Sequence changes in a minibinder against a TetR family regulator

The target was a TetR family transcriptional regulator from Thermoanaerobacteraceae: MNKTKEKIFNAAIEVFSKKGFYKATMDEIAEKAAVAKGTLYYHFKSKDDILDFLITEGLSLLKNEILEKISAFGNAIEKLREVIVIQSNFLFKYRDFVIILLSQLWGKEDRQNYFRENLYEYLRIIEDIIDEGIREKLIVECDKKIISSAFFGIISSILIFQFRNGEKFDPEYIADNIIKYTFNGIHYGK

The starting design was a minibinder of 63 residues: MEKTKDQQIADKLYKVYEQFRKNGAKLTPELYRAGASFYLNLEYPDDEDLRKRTLEALDEKKQ

Here is the predicted structure of the unmutated complex.
């Protein structure tokens, strides 16, 4: 992501988070990003194009951080724990925007398909780690597509409940509990 | 008698839920339902009736 698109990314997240998607304007995003309106329109034709960009780049940032960080861990369970930590931090950092994004998926089939395709790319990373765990005899044979999807949904639901209830955010504690109560359920010998 | 598609999918989802619960997971039925709903929205985005019936079938599988 180049420097100009990074400015637009950060500005758009802030504007959408504060005003919601409907009330946010291209002018406000350009102003917040400290870029000329012409520069913004060169990259993006509309707020919808910017939202699509946020989906793609947001999931790409999450995916790239995971791929970078998990290389330091020796087994699949440790890798899954790190995925939970990274995903939890990511969802917390962008929590206000994620709520807005979810509200914009309803009733927009093209947007839902776009989000879904990008999410599948992310979920494949989790599937690959699960495959590794199965090969290592750390994870029992399982439907990895269901597990990866449920894993993402469970983490997201826990965080949304905590955000709404004002609970302390502790991604290490969250990861420990999710591993204990989900992946221990698919552990060999447990 | 042949199981309907919603019952077949609910069986797969229930096996995953049962495995979590068997090992002492604190996963509530409501929280797992949210995870199952994410899966169903990903795999069957255009069939709201199927998703709804599958979640209902999953809810009924609790003993």
């Amino acid at each position: 992501m180049n420097k100009t698109k990074e400015k637009i990314f950060n500005a758009a997240i802030e504007v959408f988070s504060k005003k919601g998607f409907y009330k946010a304007t291209m002018d406000e995003i350009a102003e917040k990003a400290a870029v000329a309106k012409g520069t913004l329109y060169y990259h993006f034709k509309s707020k919808d194009d910017i939202l699509d960009f946020l989906i793609t780049e947001g999931l790409s940032l999450l995916k790239n951080e995971i791929l970078e960080k998990i290389s330091a861990f020796g087994n699949a369970i440790e890798k899954l724990r790190e995925v939970i930590v990274i995903q939890s931090n990511f969802l917390f950092k962008y929590r206000d925007f994620v709520i807005i994004l979810l509200s914009q998926l309803w009733g927009k089939e093209d947007r839902q398909n776009y989000f879904r395709e990008n999410l599948y790319e992310y979920l494949r990373i989790i599937e690959d780690i699960i495959d590794e765990g199965i090969r290592e005899k750390l994870i029992v044979e399982c439907d990895k597509k269901i597990i990866s999807s449920a894993f993402f949904g469970i983490i997201s639901s826990i965080l949304i409940f905590q955000f709404r209830n004002g609970e302390k955010f502790d991604p290490e504690y969250i990861a420990d509990n999710i591993i204990k109560y989900t992946f221990n359920g698919i552990h060999y010998g447990k | 008698m042949e199981k309907t598609k919603d019952q077949q999918i609910a069986d797969k989802l229930y096996k995953v839920y049962e495995q979590f619960r068997k090992n002492g997971a604190k996963l509530t039925p409501e929280l797992y339902r949210a995870g199952a709903s994410f899966y169903l929205n990903l795999e069957y985005p255009d069939d709201e009736d199927l998703r709804k019936r599958t979640l209902e079938a999953l809810d009924e599988k609790k003993q």

The site was mostly helical. It included the nonpolar target residues L119, I146, I147, A150, F151, F152, I154 and I158, the tyrosines Y120 and Y181, and charged residues such as R116, D143 and K145. Every residue named here with a number above 100 belonged to the target, and the rest to the binder. All structures and binding effects were computed rather than measured and, however plausible, remain predictions. Each mutant was built on and compared with the current lead, initially the starting design, which could not be placed reliably on the target.

The first mutant changed F to Y at position 20, in helix 1, where no contacts could yet be assigned. This variant was predicted to bind less tightly than the current lead and was dropped. Its placement was also uncertain, leaving the effect of the added hydroxyl unexplained.

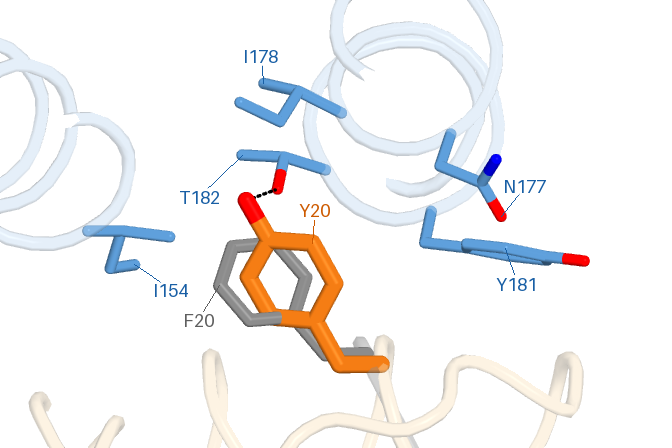
F to Y at position 20 near target I154, Y181 and T182, with the earlier binder overlaid on the new pose (old side chain gray, new orange, target residues blue). Dashes in these pictures mark polar contacts in a single prediction; only those that persist from model to model count as bonds in the text.

Also in helix 1, K to V at position 12 replaced a lysine with no known partner. Per the model, this probably lowered affinity, and lysine was retained. No reliable pose emerged, although valine's low helix propensity may have contributed.

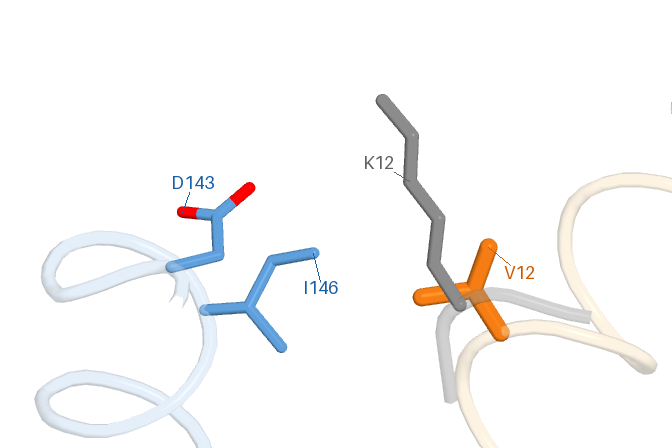
K to V at position 12, near target D143 and I146.

In helix 2, Y to S at position 39 removed an aromatic ring whose contacts were undefined. The modelled interaction was weakened, and the change was discarded. With neither design settling on the target, any loss of packing was conjecture.

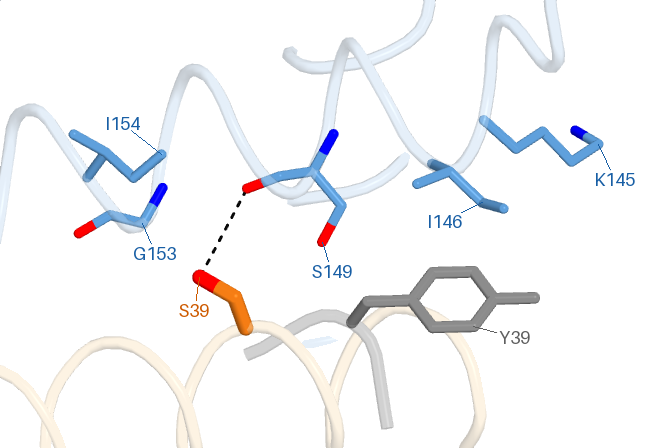
Y to S at position 39, near target K145, I146 and S149.

The next mutant combined K to V at position 26, in the loop between the helices, with G to T at position 35, F to T at position 38 and L to W at position 42, in helix 2. None of the old residues had assignable contacts. The variant was predicted to bind less tightly and was set aside. It too lacked a dependable pose, and no single change could be blamed.

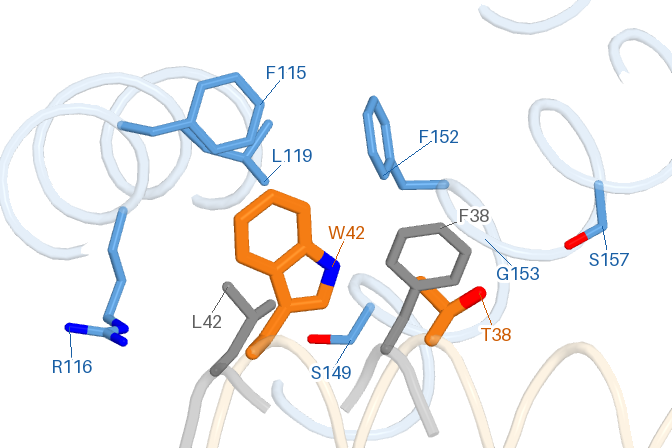
L to W at position 42 and F to T at position 38, near target R116, L119, F152 and G153.

A to S at position 25 added a hydroxyl to a loop residue with no established contacts. According to the model, this probably boosted affinity, and the mutant became the current lead. S25 formed a hydrogen bond to the backbone of target Y181. An alanine side chain cannot make this bond, which may have helped to locate the loop.

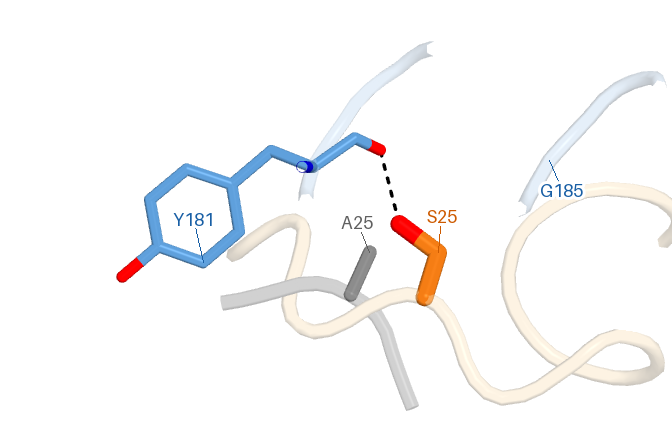
A to S at position 25, near target Y181 and G185.

Y to W at position 32 enlarged a helix 2 residue that only grazed target I146 and I154. The computed interaction was greatly strengthened, and the change was carried forward. W32 rested against I146, I147 and A150, where its broader ring probably covered the nonpolar surface more fully. The loop also gained hydrogen bonds, from S25 to the backbone of target T182 and from the K26 and L27 backbones to that of Y181.

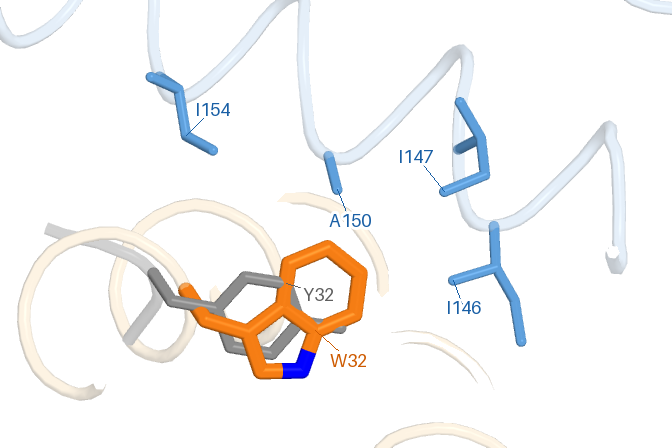
Y to W at position 32, near target I146, I147, A150 and I154.

L to Y at position 27 was paired with P to V at position 45, both in loops. L27 had shared a backbone hydrogen bond with target Y181, and P45 had lain against R116. The variant was predicted to bind far less tightly and was not kept. V45 still met R116, Y27 lay against I158, and W32 and N41 gained contacts with I154 and W106, respectively. However, the backbone bonds to Y181, the S25 bond to T182 and the packing of V16 on I147 were lost. The bulkier tyrosine may have displaced the loop, although it was not tested alone.

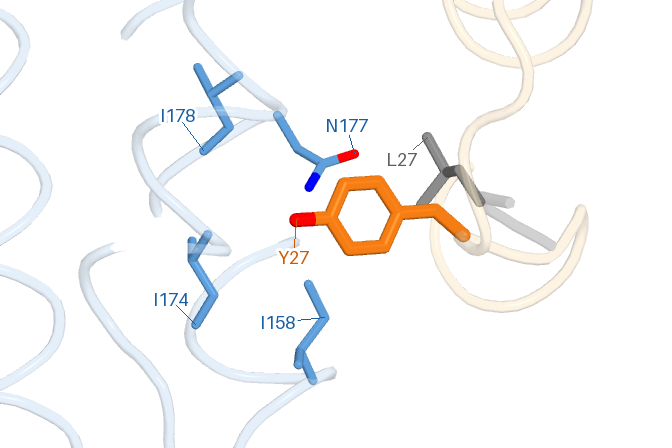
L to Y at position 27 near target I158, I174 and I178, with the earlier binder overlaid on the new pose.

Another mutant combined F to Y at position 20, L to Y at position 27, L to M at position 31 and Y to D at position 39. F20 had contacted target I147, T182, F183 and I186, and the L27 backbone had bonded to Y181. In helix 2, L31 had brushed I154, and Y39 had covered I146 and S149. Per the model, the combination probably lowered affinity sharply, and it was rejected. The binder no longer had a reliable placement. Added polarity beside nonpolar target residues was a possible cause, but the changes could not be separated.

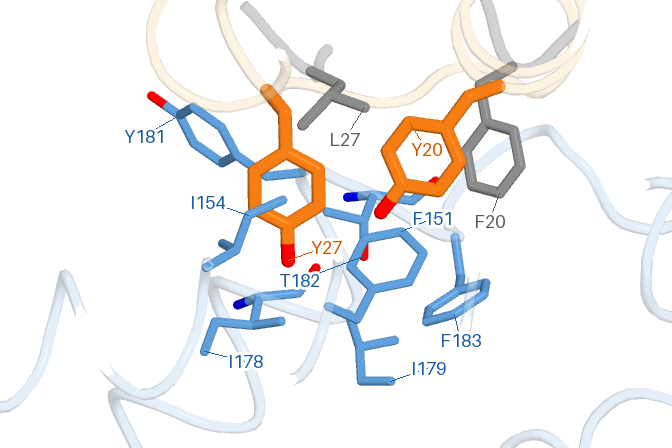
F to Y at position 20 and L to Y at position 27 near target F151, Y181 and T182, with the mutant overlaid on the earlier pose.

F to W at position 38 enlarged a helix 2 ring that sat against target L119, F152 and G153. The predicted interaction was weakened, so phenylalanine stayed. W38 kept F152 and G153 but lost L119, and S25 lost its bond to T182, although N23 gained contacts with G185 and E43 with K145. The surface over G153 appeared to fit the smaller ring better.

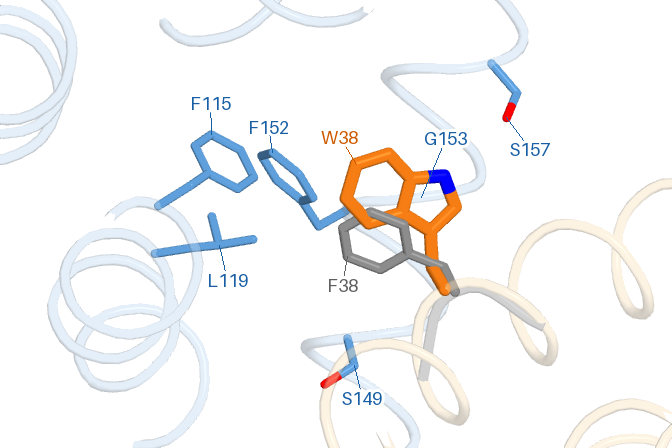
F to W at position 38, near target L119, F152 and G153.

W to F at position 32 came with Q to E at position 7, in helix 1, and K to L at position 62 and Q to K at position 63, in the tail. Only W32 had made persistent contacts, with target I146, I147 and A150. This variant was expected to bind far less tightly than the current lead and was dropped. Its pose was unresolved. Shrinking the ring was the likeliest cause, consistent with the earlier result for tyrosine, but the other changes may have contributed.

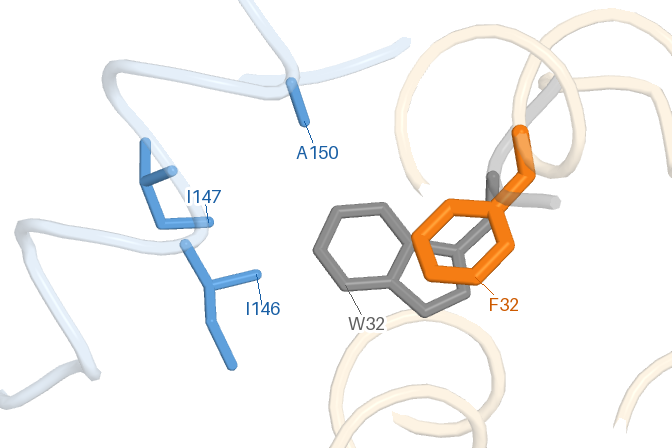
W to F at position 32, near target I146, I147 and A150.

N to Q at position 41 lengthened a helix 2 residue that had no lasting target contact. In the model, this probably did not alter affinity, and asparagine was retained. Q41 only skimmed target W106, apparently too lightly to matter.

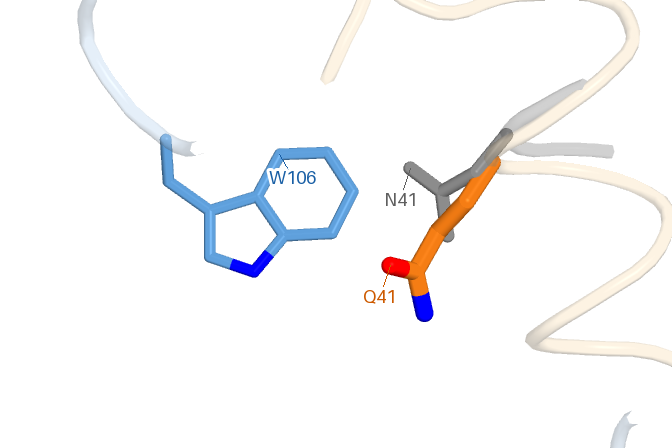
N to Q at position 41, near target W106.

N to Q at position 41 was then combined with F to R at position 38, replacing the ring that met target L119, F152 and G153. The computed interaction was greatly weakened, and neither change was kept. R38 retained F152 and G153 but lost L119, while Q41 grazed R116. L42 gained S149, but V16 lost I147, and the bonds from S25 to T182 and K26 to Y181 disappeared. Since glutamine alone had been neutral, the likely cause was arginine's charge on a nonpolar patch.

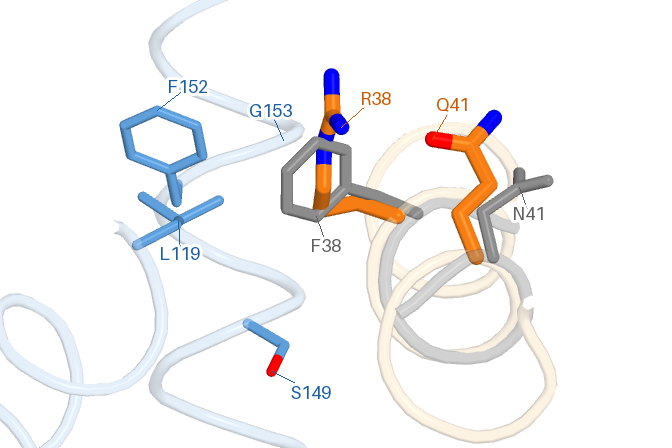
F to R at position 38 and N to Q at position 41, with target L119, S149, F152 and G153.

In helix 1, K to R at position 12 was paired with F to I at position 20. K12 had leaned on target I146, and F20 on I147, T182, F183 and I186. The variant was predicted to bind more tightly and became the current lead. R12 kept I146 and formed a salt bridge with D143, while I20 met I147, F151 and G185. N23 packed against G185 and bonded to its backbone. The K26 backbone switched from Y181 to K180, and the bonds from S25 to T182 and L27 to Y181 were lost. The smaller residue at position 20 may have let the helix and loop settle differently.

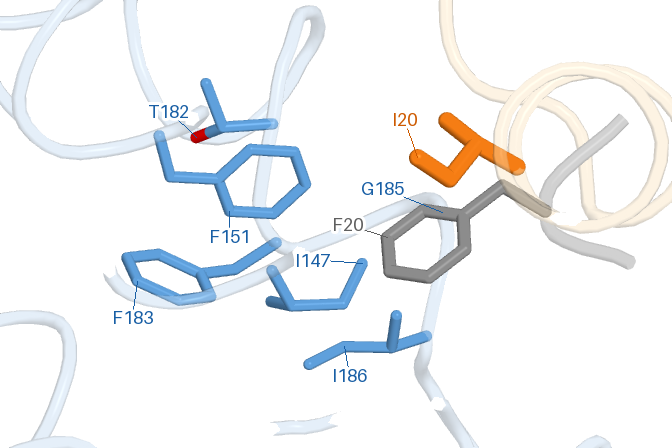
F to I at position 20, near target I147, F151 and G185.

The next mutant combined L to I at position 27 with three helix 2 changes: A to V at position 34, L to M at position 42 and E to D at position 43. L27 had lightly touched target I154, K180 and Y181, and A34 had no regular partner. L42 had contacted R116, L119 and Y120, and both its backbone and E43 had hydrogen bonded to Y120. Per the model, the set probably boosted affinity, and all four changes were carried forward. M42 kept leucine's partners, D43 formed a salt bridge with K145, and I27 and V34 made glancing contacts around I154. L31 gained I158 and the N41 backbone bonded to R116, while I20 lost I147. Small packing adjustments may have added up, but none was isolated.

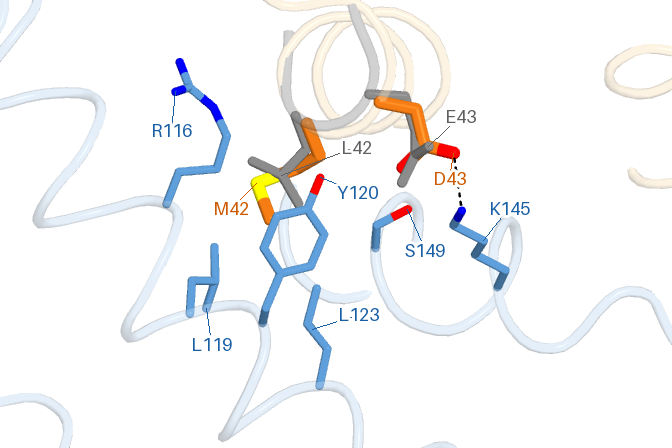
L to M at position 42 and E to D at position 43, near target R116, L119, Y120 and K145.

D to E at position 43 restored the longer acid in place of the one paired with target K145. The modelled interaction was preserved, and aspartate stayed. E43 lacked the salt bridge and only brushed Y120, suggesting that the bridge contributed little to the preceding gain.

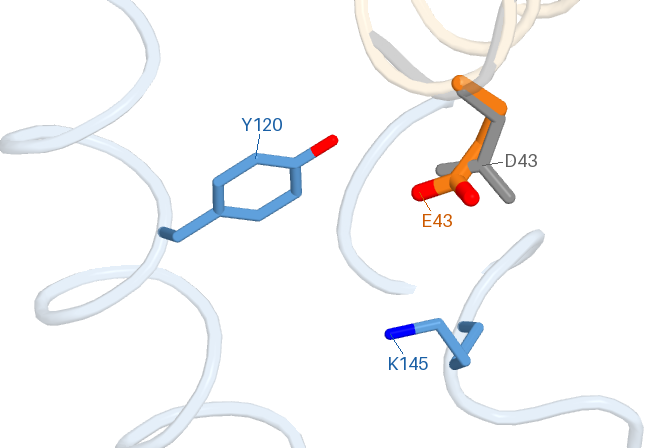
D to E at position 43, near target Y120 and K145.

R to K at position 12 reverted the residue that engaged target D143 and I146. This variant was predicted to bind about as tightly as the current lead, which was retained. Lysine made the same salt bridge and packing contact. The earlier gain therefore probably owed more to I20 than to R12, although this test used a later background.

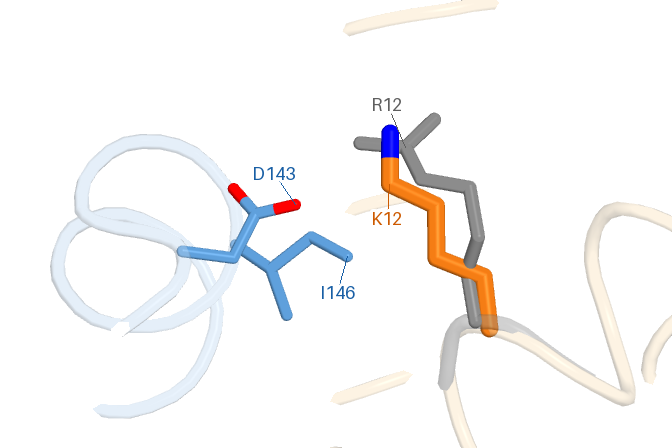
R to K at position 12, near target D143 and I146.

The best design carried R12, I20, S25, I27, W32, V34, M42 and D43. It had a confidently modelled interface and was predicted to bind far more tightly than the start: MEKTKDQQIADRLYKVYEQIRKNGSKITPELWRVGASFYLNMDYPDDEDLRKRTLEALDEKKQ

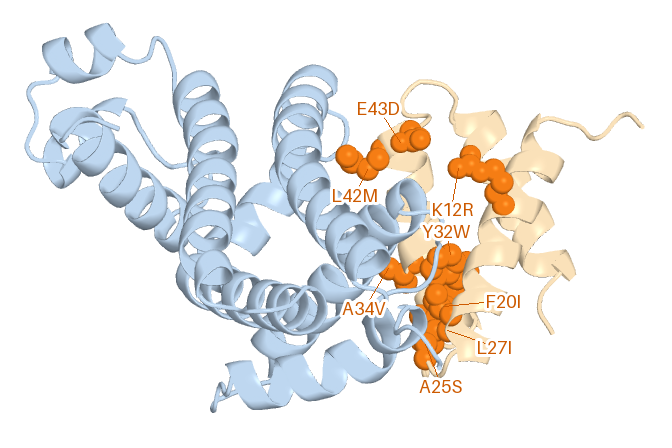
The whole final complex, with the target pale blue, the binder pale orange and side chains that differ from the start as orange spheres.

Overall, the predictions favored nonpolar side chains sized to each patch of the target. The clearest preferences were tryptophan at binder position 32, against I146 and A150, and phenylalanine at position 38, against L119, F152 and G153. Isoleucine at position 20, against F151 and G185, had less direct support. L13, V16, L31, Y39 and M42 extended the packing, although their separate contributions in this pose were not established. The favored polar contact ran from serine at position 25 to the backbone of target Y181, accompanied by bonds from Q19, N23 and K26 to the target backbone. Position 12 accepted either lysine or arginine, and position 43 either acid. The predictions disfavored tryptophan or arginine at position 38, smaller rings at position 32 and combinations containing tyrosine at position 27. In the starting background, they also disfavored valine at position 12, tyrosine at position 20 and serine at position 39.